The target was a DUF5329 domain-containing protein from Gammaproteobacteria, with this sequence: MRIFTGERARWLMAAGIAVLAMATNVQAQTTPQAAQEIKGLLDFVEHSQCQFVRNGTEYPAPQARQHLEKKLNYLEGKNMVSSAEDFIDLAATKSSMSGKAYEVRCAAGSQPASSWLKAELQRQRQRQPH

The starting binder was a three-helix minibinder of 78 residues: MERVYKLAEGIDFELSTGEWNEDMIRLVEEKLAELARLIEEAAREGADPDAIRQAVRQLEYLIAYFERKAAEWRRENA

Modelled complex:
């Protein structure tokens, strides 16, 4: 059973208000500290000289950074990321379609991408100890 | 309904963030068909009618989104 509701005329009235609503959406989800940590992880990925394995296919580091950044933008638009851990769990752990874990292959060996990024997050945080 | 919501979210995420190629297109087509089957199964099992209606609208949105993006990709890679 399909139910179709809605009228396209409402889009014209929402245009001026949508700008203001987008501004209010940013406040609660990603702190400046989490955003900085996530950027540090993206930079780490880009310069890692490792391969990212996704669904059995290897991707070079700059392409892996690009894919993760697209995922970050999506998740931030949905207010789903409040911490760097959220980003790792939602964007860098496994394929949303296959459920297969992402892996990273470096000269030292292969490991789950989630573990690799969580270790780097801890190293970056140690430069600012609590 | 948890499987329906999880699959719908996964499709939206892949459409928005995934690398477009022929393998991705085939996988998304398969997942859209699976989503339709899961919605039908949930309806037969007596799921909340409002949840079913919302799931059908989401499926229709995802199909339209997929068709638009796939057409764009084919134009650029034909």

The site on the target combined a helical face bearing Q63, H67, K70, K71, Y74 and L75, the strand residues R54, T57 and Y59, and loops carrying N55, S96 and M97. Each variant was made from the best design so far, called the template, and compared with it. All structures were predicted, and every binding outcome was inferred from them rather than measured.

## Variant 1: F13→E

In the binder's first helix, F13 lay against the target's K71, Y74 and L75. With glutamate there, the design was predicted to bind far better and became the template. E13 stayed against K71 and Y74 while adding a salt bridge to K71 and a hydrogen bond to S96, suggesting that this spot suited a carboxylate better than a ring.

The binder also shifted. Its E9 took over from D12 in pairing with target K78, its E19 and N21 reached Y59, and its G10 lost a backbone hydrogen bond to S96.

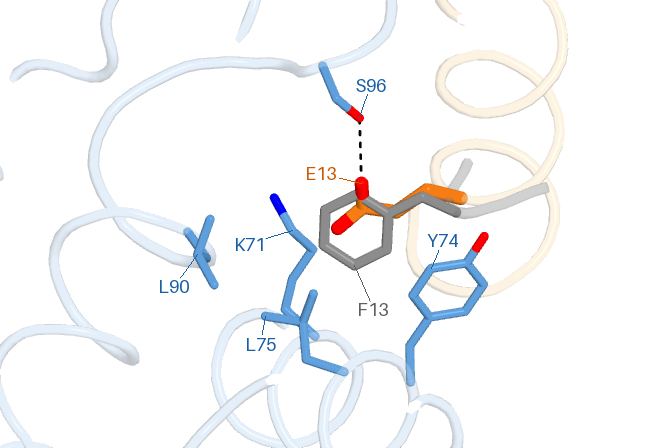
F13→E, with the old side chain in gray, the new one in orange and target residues K71, Y74, L75, L90 and S96 in blue. Only one of the repeated predictions is pictured each time, with dashes for its possible hydrogen bonds; the text goes by what most predictions agree on, which may be fewer bonds.

## Variant 2: K6→R/E9→D/E19→G/K31→I

In the template, K6 grazed target S96, E9 bonded to Y74 and K78, E19 rested on Y59, and K31 on M97. Replacing all four made the variant underperform badly in silico. D9 lost both bonds, G19 left Y59 and R6 had no stable partner, although I31 still met M97. Binder E13 also lost its hydrogen bond to S96. The cost could not be assigned to any one substitution.

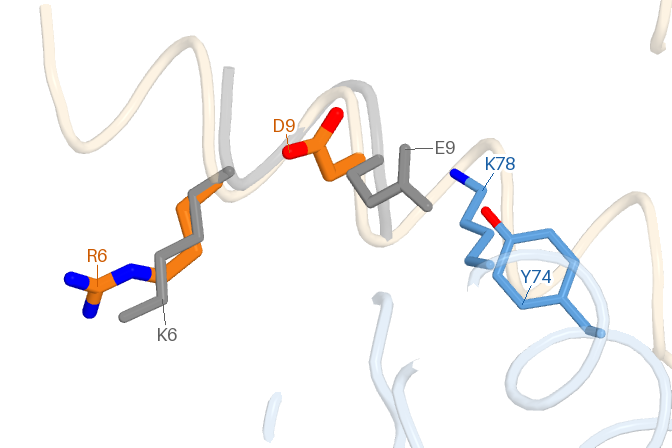
E9→D and K6→R, with target Y74 and K78.

## Variant 3: E13→W

Tryptophan replaced the glutamate that linked target K71 and S96. Predicted binding was far worse, and the binder could not be placed reliably. The bulky, uncharged indole could not supply the salt bridge and may also have crowded the site.

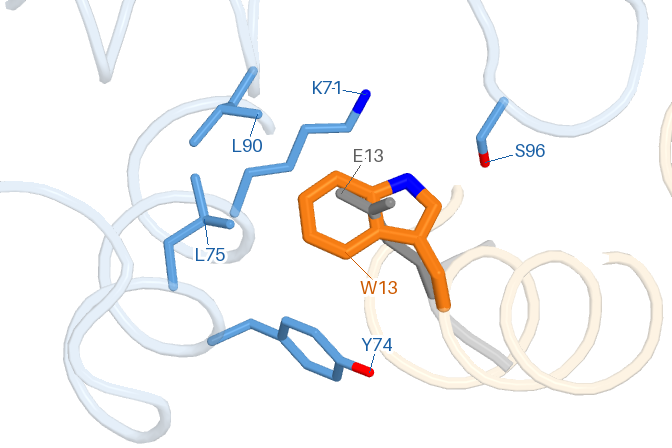
E13→W among target K71, Y74, L75 and S96.

## Variant 4: T17→F

Binder T17, a helical turn beyond E13, nestled against the target's K70, K71 and Y74. The phenylalanine variant underperformed by a wide margin in silico. No dependable arrangement of the complex emerged, perhaps because the ring needed more room than those residues allowed.

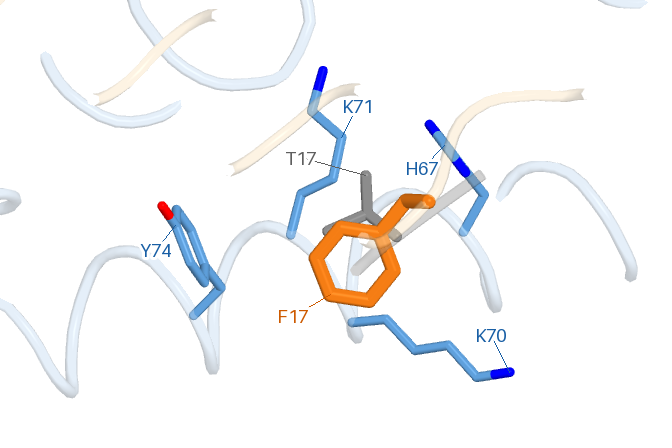
T17→F beside target H67, K70, K71 and Y74.

## Variant 5: E9→M

Methionine replaced binder E9, which had a hydrogen bond to target Y74 and a salt bridge to K78. Predicted binding was about the same, and the template was kept. The binder shifted, with M9 only brushing those two residues. The bonds apparently added little, as often happens when polar groups are equally well satisfied by water.

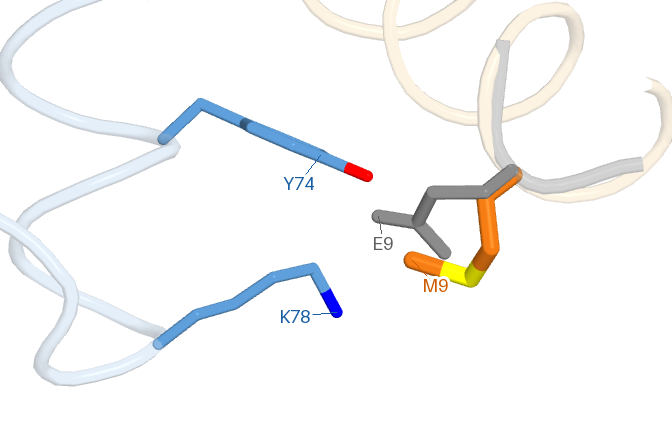
E9→M near target Y74 and K78, with the old binder superimposed on the new pose.

## Variant 6: E14→Y

Binder E14 lay against M97 in the target's loop. With tyrosine in its place, the design was predicted to bind far worse. Its position on the target was uncertain, so one could only infer that a rigid ring fitted beside M97 less well than a flexible glutamate.

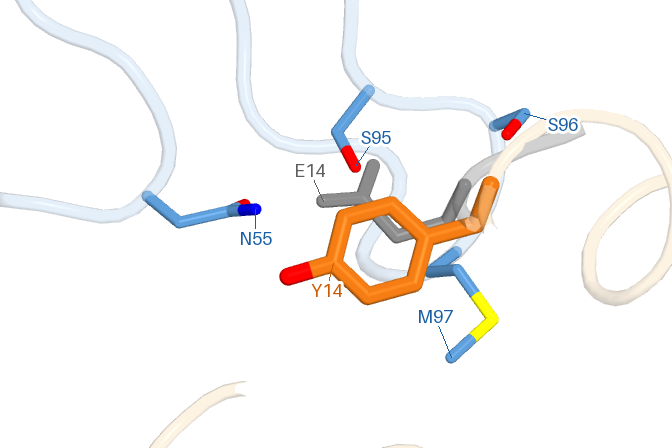
E14→Y with target N55, S95, S96 and M97.

## Variant 7: L27→E

From the binder's second helix, L27 touched target N55 and M97. Glutamate here underperformed severely in silico, leaving no well-defined complex. Leucine offered methionine a nonpolar surface, and the substitution probably traded that for a charge that was costly to bury.

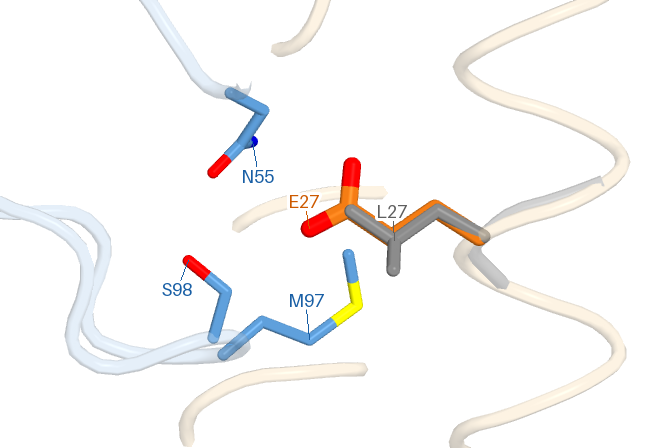
L27→E near target N55, M97 and S98, with the variant superimposed on the template's pose.

## Variant 8: T17→D

Aspartate took the place of the threonine that met target K70, K71 and Y74. The variant was predicted to bind much worse and found no convincing placement. Two nearby lysines were not enough to make an acid suitable. Threonine's methyl group may have mattered for packing, and aspartate also tends to destabilize helices.

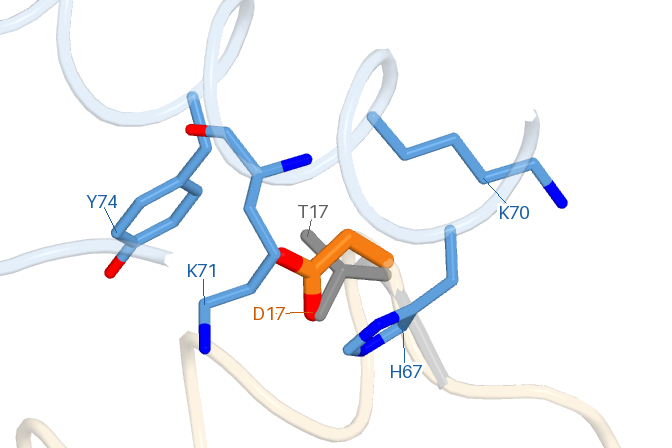
T17→D overlaid on the template's pose, beside target H67, K70, K71 and Y74.

## Variant 9: K31→L

Binder K31, in the second helix, leaned on target M97. Changing it to leucine made predicted binding far worse. There was no reliable complex whose contacts could explain this. Possibly lysine's long chain covered M97 while keeping its charged tip in water, a geometry that the shorter, branched leucine could not copy.

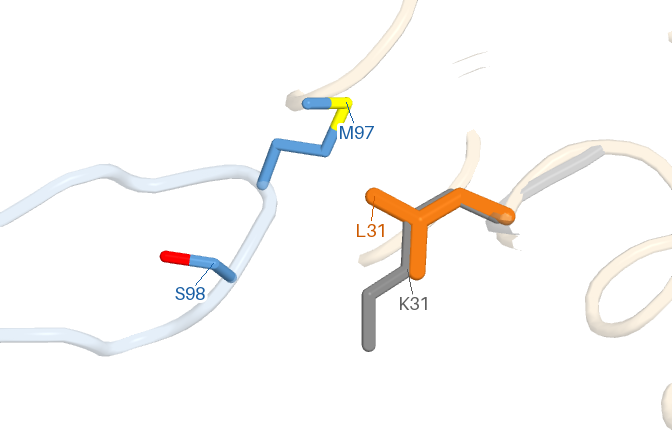
K31→L overlaid on the template's pose, with target M97 and S98.

## Variant 10: E13→M/S16→K/E19→D/M24→A

The template's E13 bonded to target K71 and S96, S16 touched Y74, E19 touched Y59, and M24 had no lasting contact. Together, the substitutions underperformed in silico. In a shifted complex, M13 lay on Y74 and L75 without glutamate's bonds, and binder E9 lost its bonds too. K16 stayed on Y74, D19 gained a salt bridge to R54, and A24 remained unengaged. The loss of E13 was a plausible cause, though it was not isolated here.

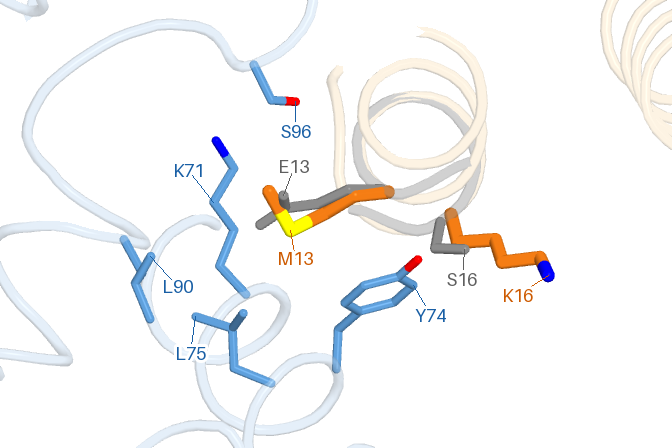
E13→M and S16→K near target K71, Y74, L75 and S96, with the old binder superimposed on the new pose.

## Variant 11: K6→A/E9→Y/E13→Y/K31→M

These substitutions replaced the binder's K6 near target S96, the two glutamates paired with K78 and K71, and the lysine on M97. The design was predicted to bind far worse, with no trustworthy placement. Positions 13 and 31 had each been sensitive alone, so either or both may have contributed.

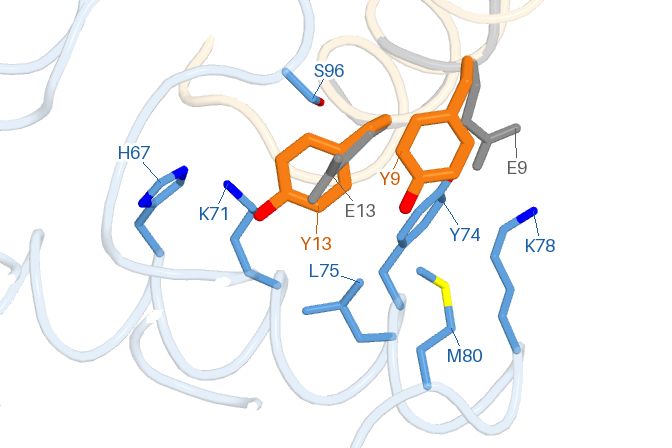
E13→Y and E9→Y overlaid on the template's pose, with target K71, Y74, K78, M80 and S96.

## Variant 12: T17→L

Leucine was placed where binder T17 met target K70, K71 and Y74. It underperformed in silico, though less severely than phenylalanine or aspartate. L17 kept both lysine contacts and made a backbone hydrogen bond to K70, but left Y74. As the binder shifted, its E13 lost packing against K71, and its E19 moved from Y59 to R54 and H67. The larger side chain seemed to fit only by disturbing its neighbors.

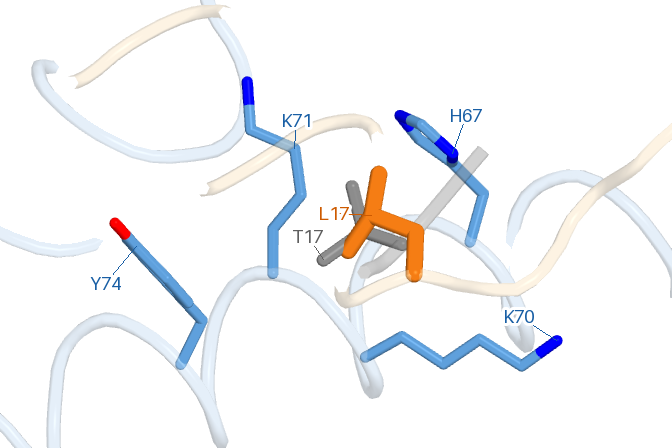
T17→L among target H67, K70, K71 and Y74.

## Variant 13: G10→W

Binder G10, in the first helix, made only glancing contact with target S96 and M97. With tryptophan there, predicted binding was much worse, and the complex was poorly defined. Glycine's light contact need not have meant spare room: its lack of a side chain probably let the helix approach the loop.

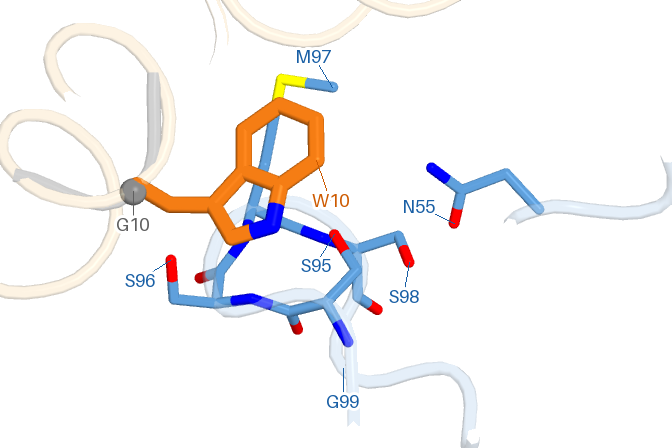
G10→W overlaid on the template's pose, beside target N55 and S95 through G99.

## Variant 14: E19→D

E19, in the loop after the binder's first helix, rested on target Y59. Aspartate, one methylene shorter, outperformed it in silico and was carried into the new template. D19 kept Y59, added a salt bridge to R54, and both touched and hydrogen-bonded to Q63. Since the charge was unchanged, the gain likely came from better placement of the carboxylate. The same substitution had been part of variant 10, where the combined result gave no sign of its value.

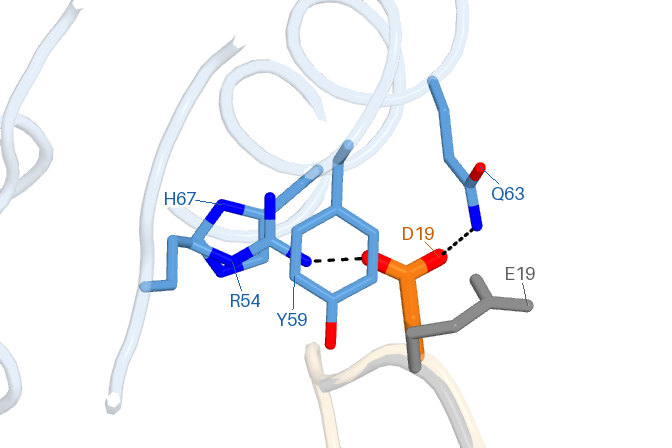
E19→D with target R54, Y59, Q63 and H67.

## Variant 15: E9→F/E13→L/V28→F/A71→R

Binder E9 and E13 formed salt bridges with target K78 and K71, V28 touched M97, and the binder's own A71 had no stable contact. The combination was predicted to bind worse. F9 spread over target Y74, L75, K78 and M80, L13 met K71 and Y74 with a backbone hydrogen bond to the latter, F28 stayed on M97, and R71 found no partner. However, E13's bonds were gone, and in the shifted complex binder D19 lost Q63 and N21 lost its bond to Y59. The added nonpolar contact apparently did not repay these polar losses.

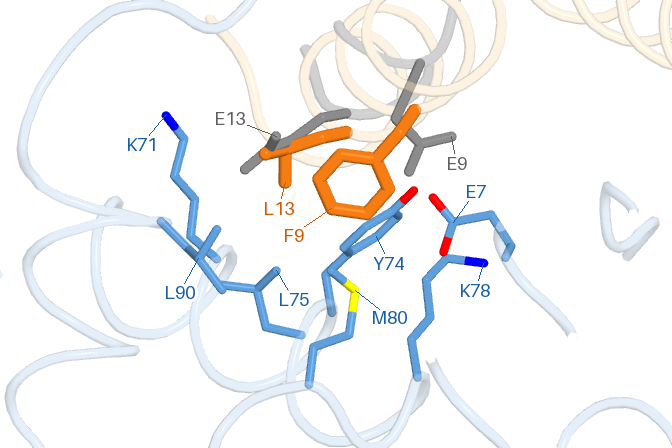
E13→L and E9→F with target K71, Y74, L75, K78 and M80.

## Variant 16: E9→F/G10→A/E13→M/D19→E

In the template, E9, E13 and D19 paired with target K78, K71 and R54, respectively, while G10 skimmed S96 and M97. This variant underperformed heavily in silico. F9 lay on Y74, K78 and M80, A10 on S96, M13 on Y74 and E19 on Y59, but all three salt bridges disappeared. Binder D23 also lost its hydrogen bond to T57, and L27 its contact with N55. Earlier single substitutions pointed to positions 13 and 19, and perhaps 10, as likely contributors.

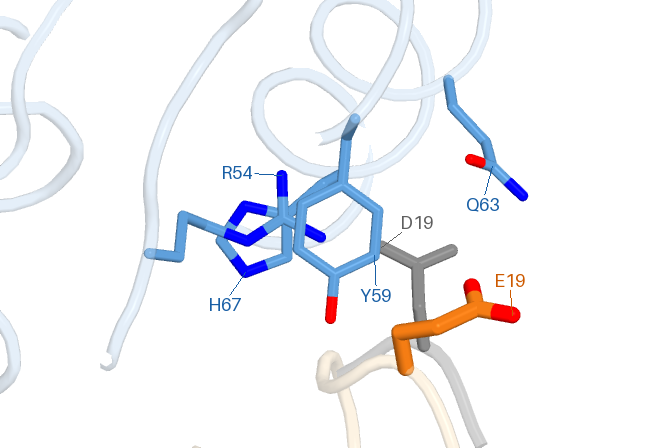
D19→E beside target R54, Y59, Q63 and H67.

## Variant 17: Y5→R/S16→K/Q58→I/Y61→N

Of these binder residues, only S16 consistently touched the target, at Y74. Y5 sat in the first helix, and Q58 and Y61 in the third. The variant was predicted to bind better and became the template, with all four substitutions kept. K16 still lay against Y74, the other three remained unengaged, and binder E9 lost its bonds to Y74 and K78. The contacts did not explain the gain, and no single substitution could be credited.

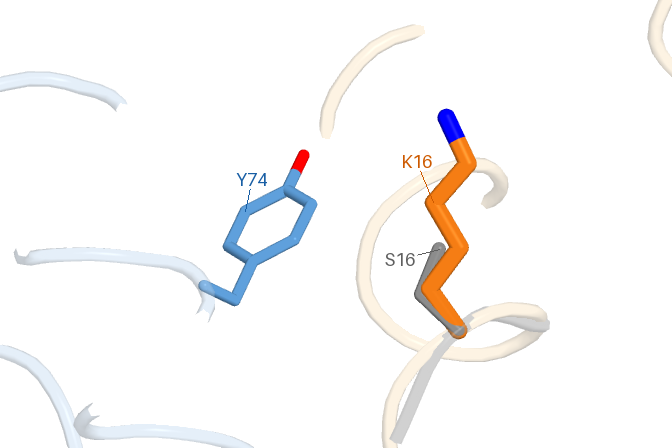
S16→K beside target Y74.

## Variant 18: G10→D

Aspartate replaced the binder glycine lying close to target S96 and M97. The result was far worse predicted binding. D10 pressed against S96 and binder D12 gained packing on Y74, but E13 lost its hydrogen bond to S96 and D19 lost Q63. As with tryptophan, adding a side chain here probably interfered with the close approach of helix and loop.

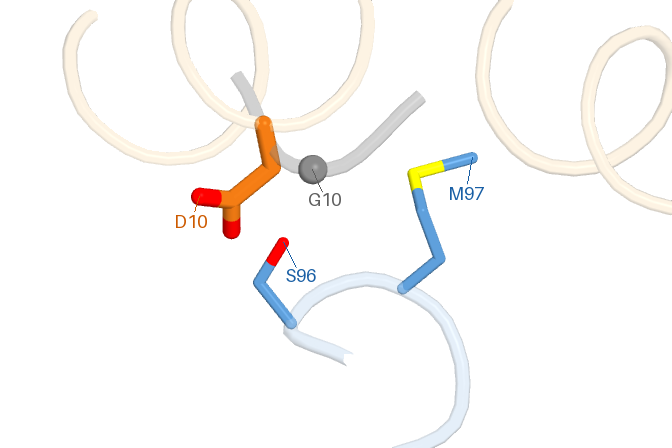
G10→D with target S96 and M97.

The best design overall was variant 17, which carried Y5→R/F13→E/S16→K/E19→D/Q58→I/Y61→N and was predicted to bind far better than the start. Its sequence was: MERVRKLAEGIDEELKTGDWNEDMIRLVEEKLAELARLIEEAAREGADPDAIRQAVRILENLIAYFERKAAEWRRENA

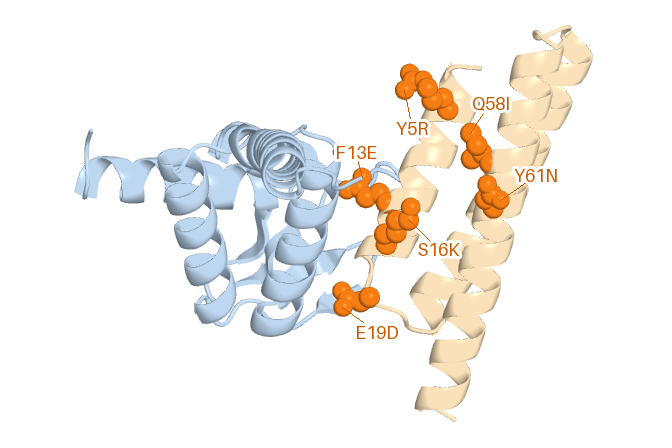
The final complex, with the target in pale blue, the binder in pale orange and the side chains that differ from the start as orange spheres.

Against this target, the predictions favored two precisely placed acids on the binder: glutamate at 13, linking target K71 and S96, and aspartate at 19, meeting R54, Y59 and Q63. Between them, they preferred a compact threonine at 17 against K70, K71 and Y74. Hydrogen bonds from binder D12, N21 and D23 to target Y74, Y59 and T57 completed the modelled polar contacts, though those positions were never varied.

At the target's loop, the predictions favored glycine at binder position 10 and a cradle for M97 made of I11, E14, L27, V28 and K31, with nonpolar leucine at 27 and long, flexible side chains at 14 and 31. They disfavored aromatic rings at 10, 13, 14 and 17, acids at 10, 17 and 27, and leucine at 17 or 31. The salt bridge from binder position 9 to target K78 appeared dispensable, whereas every variant that gave up E13 was predicted to bind worse.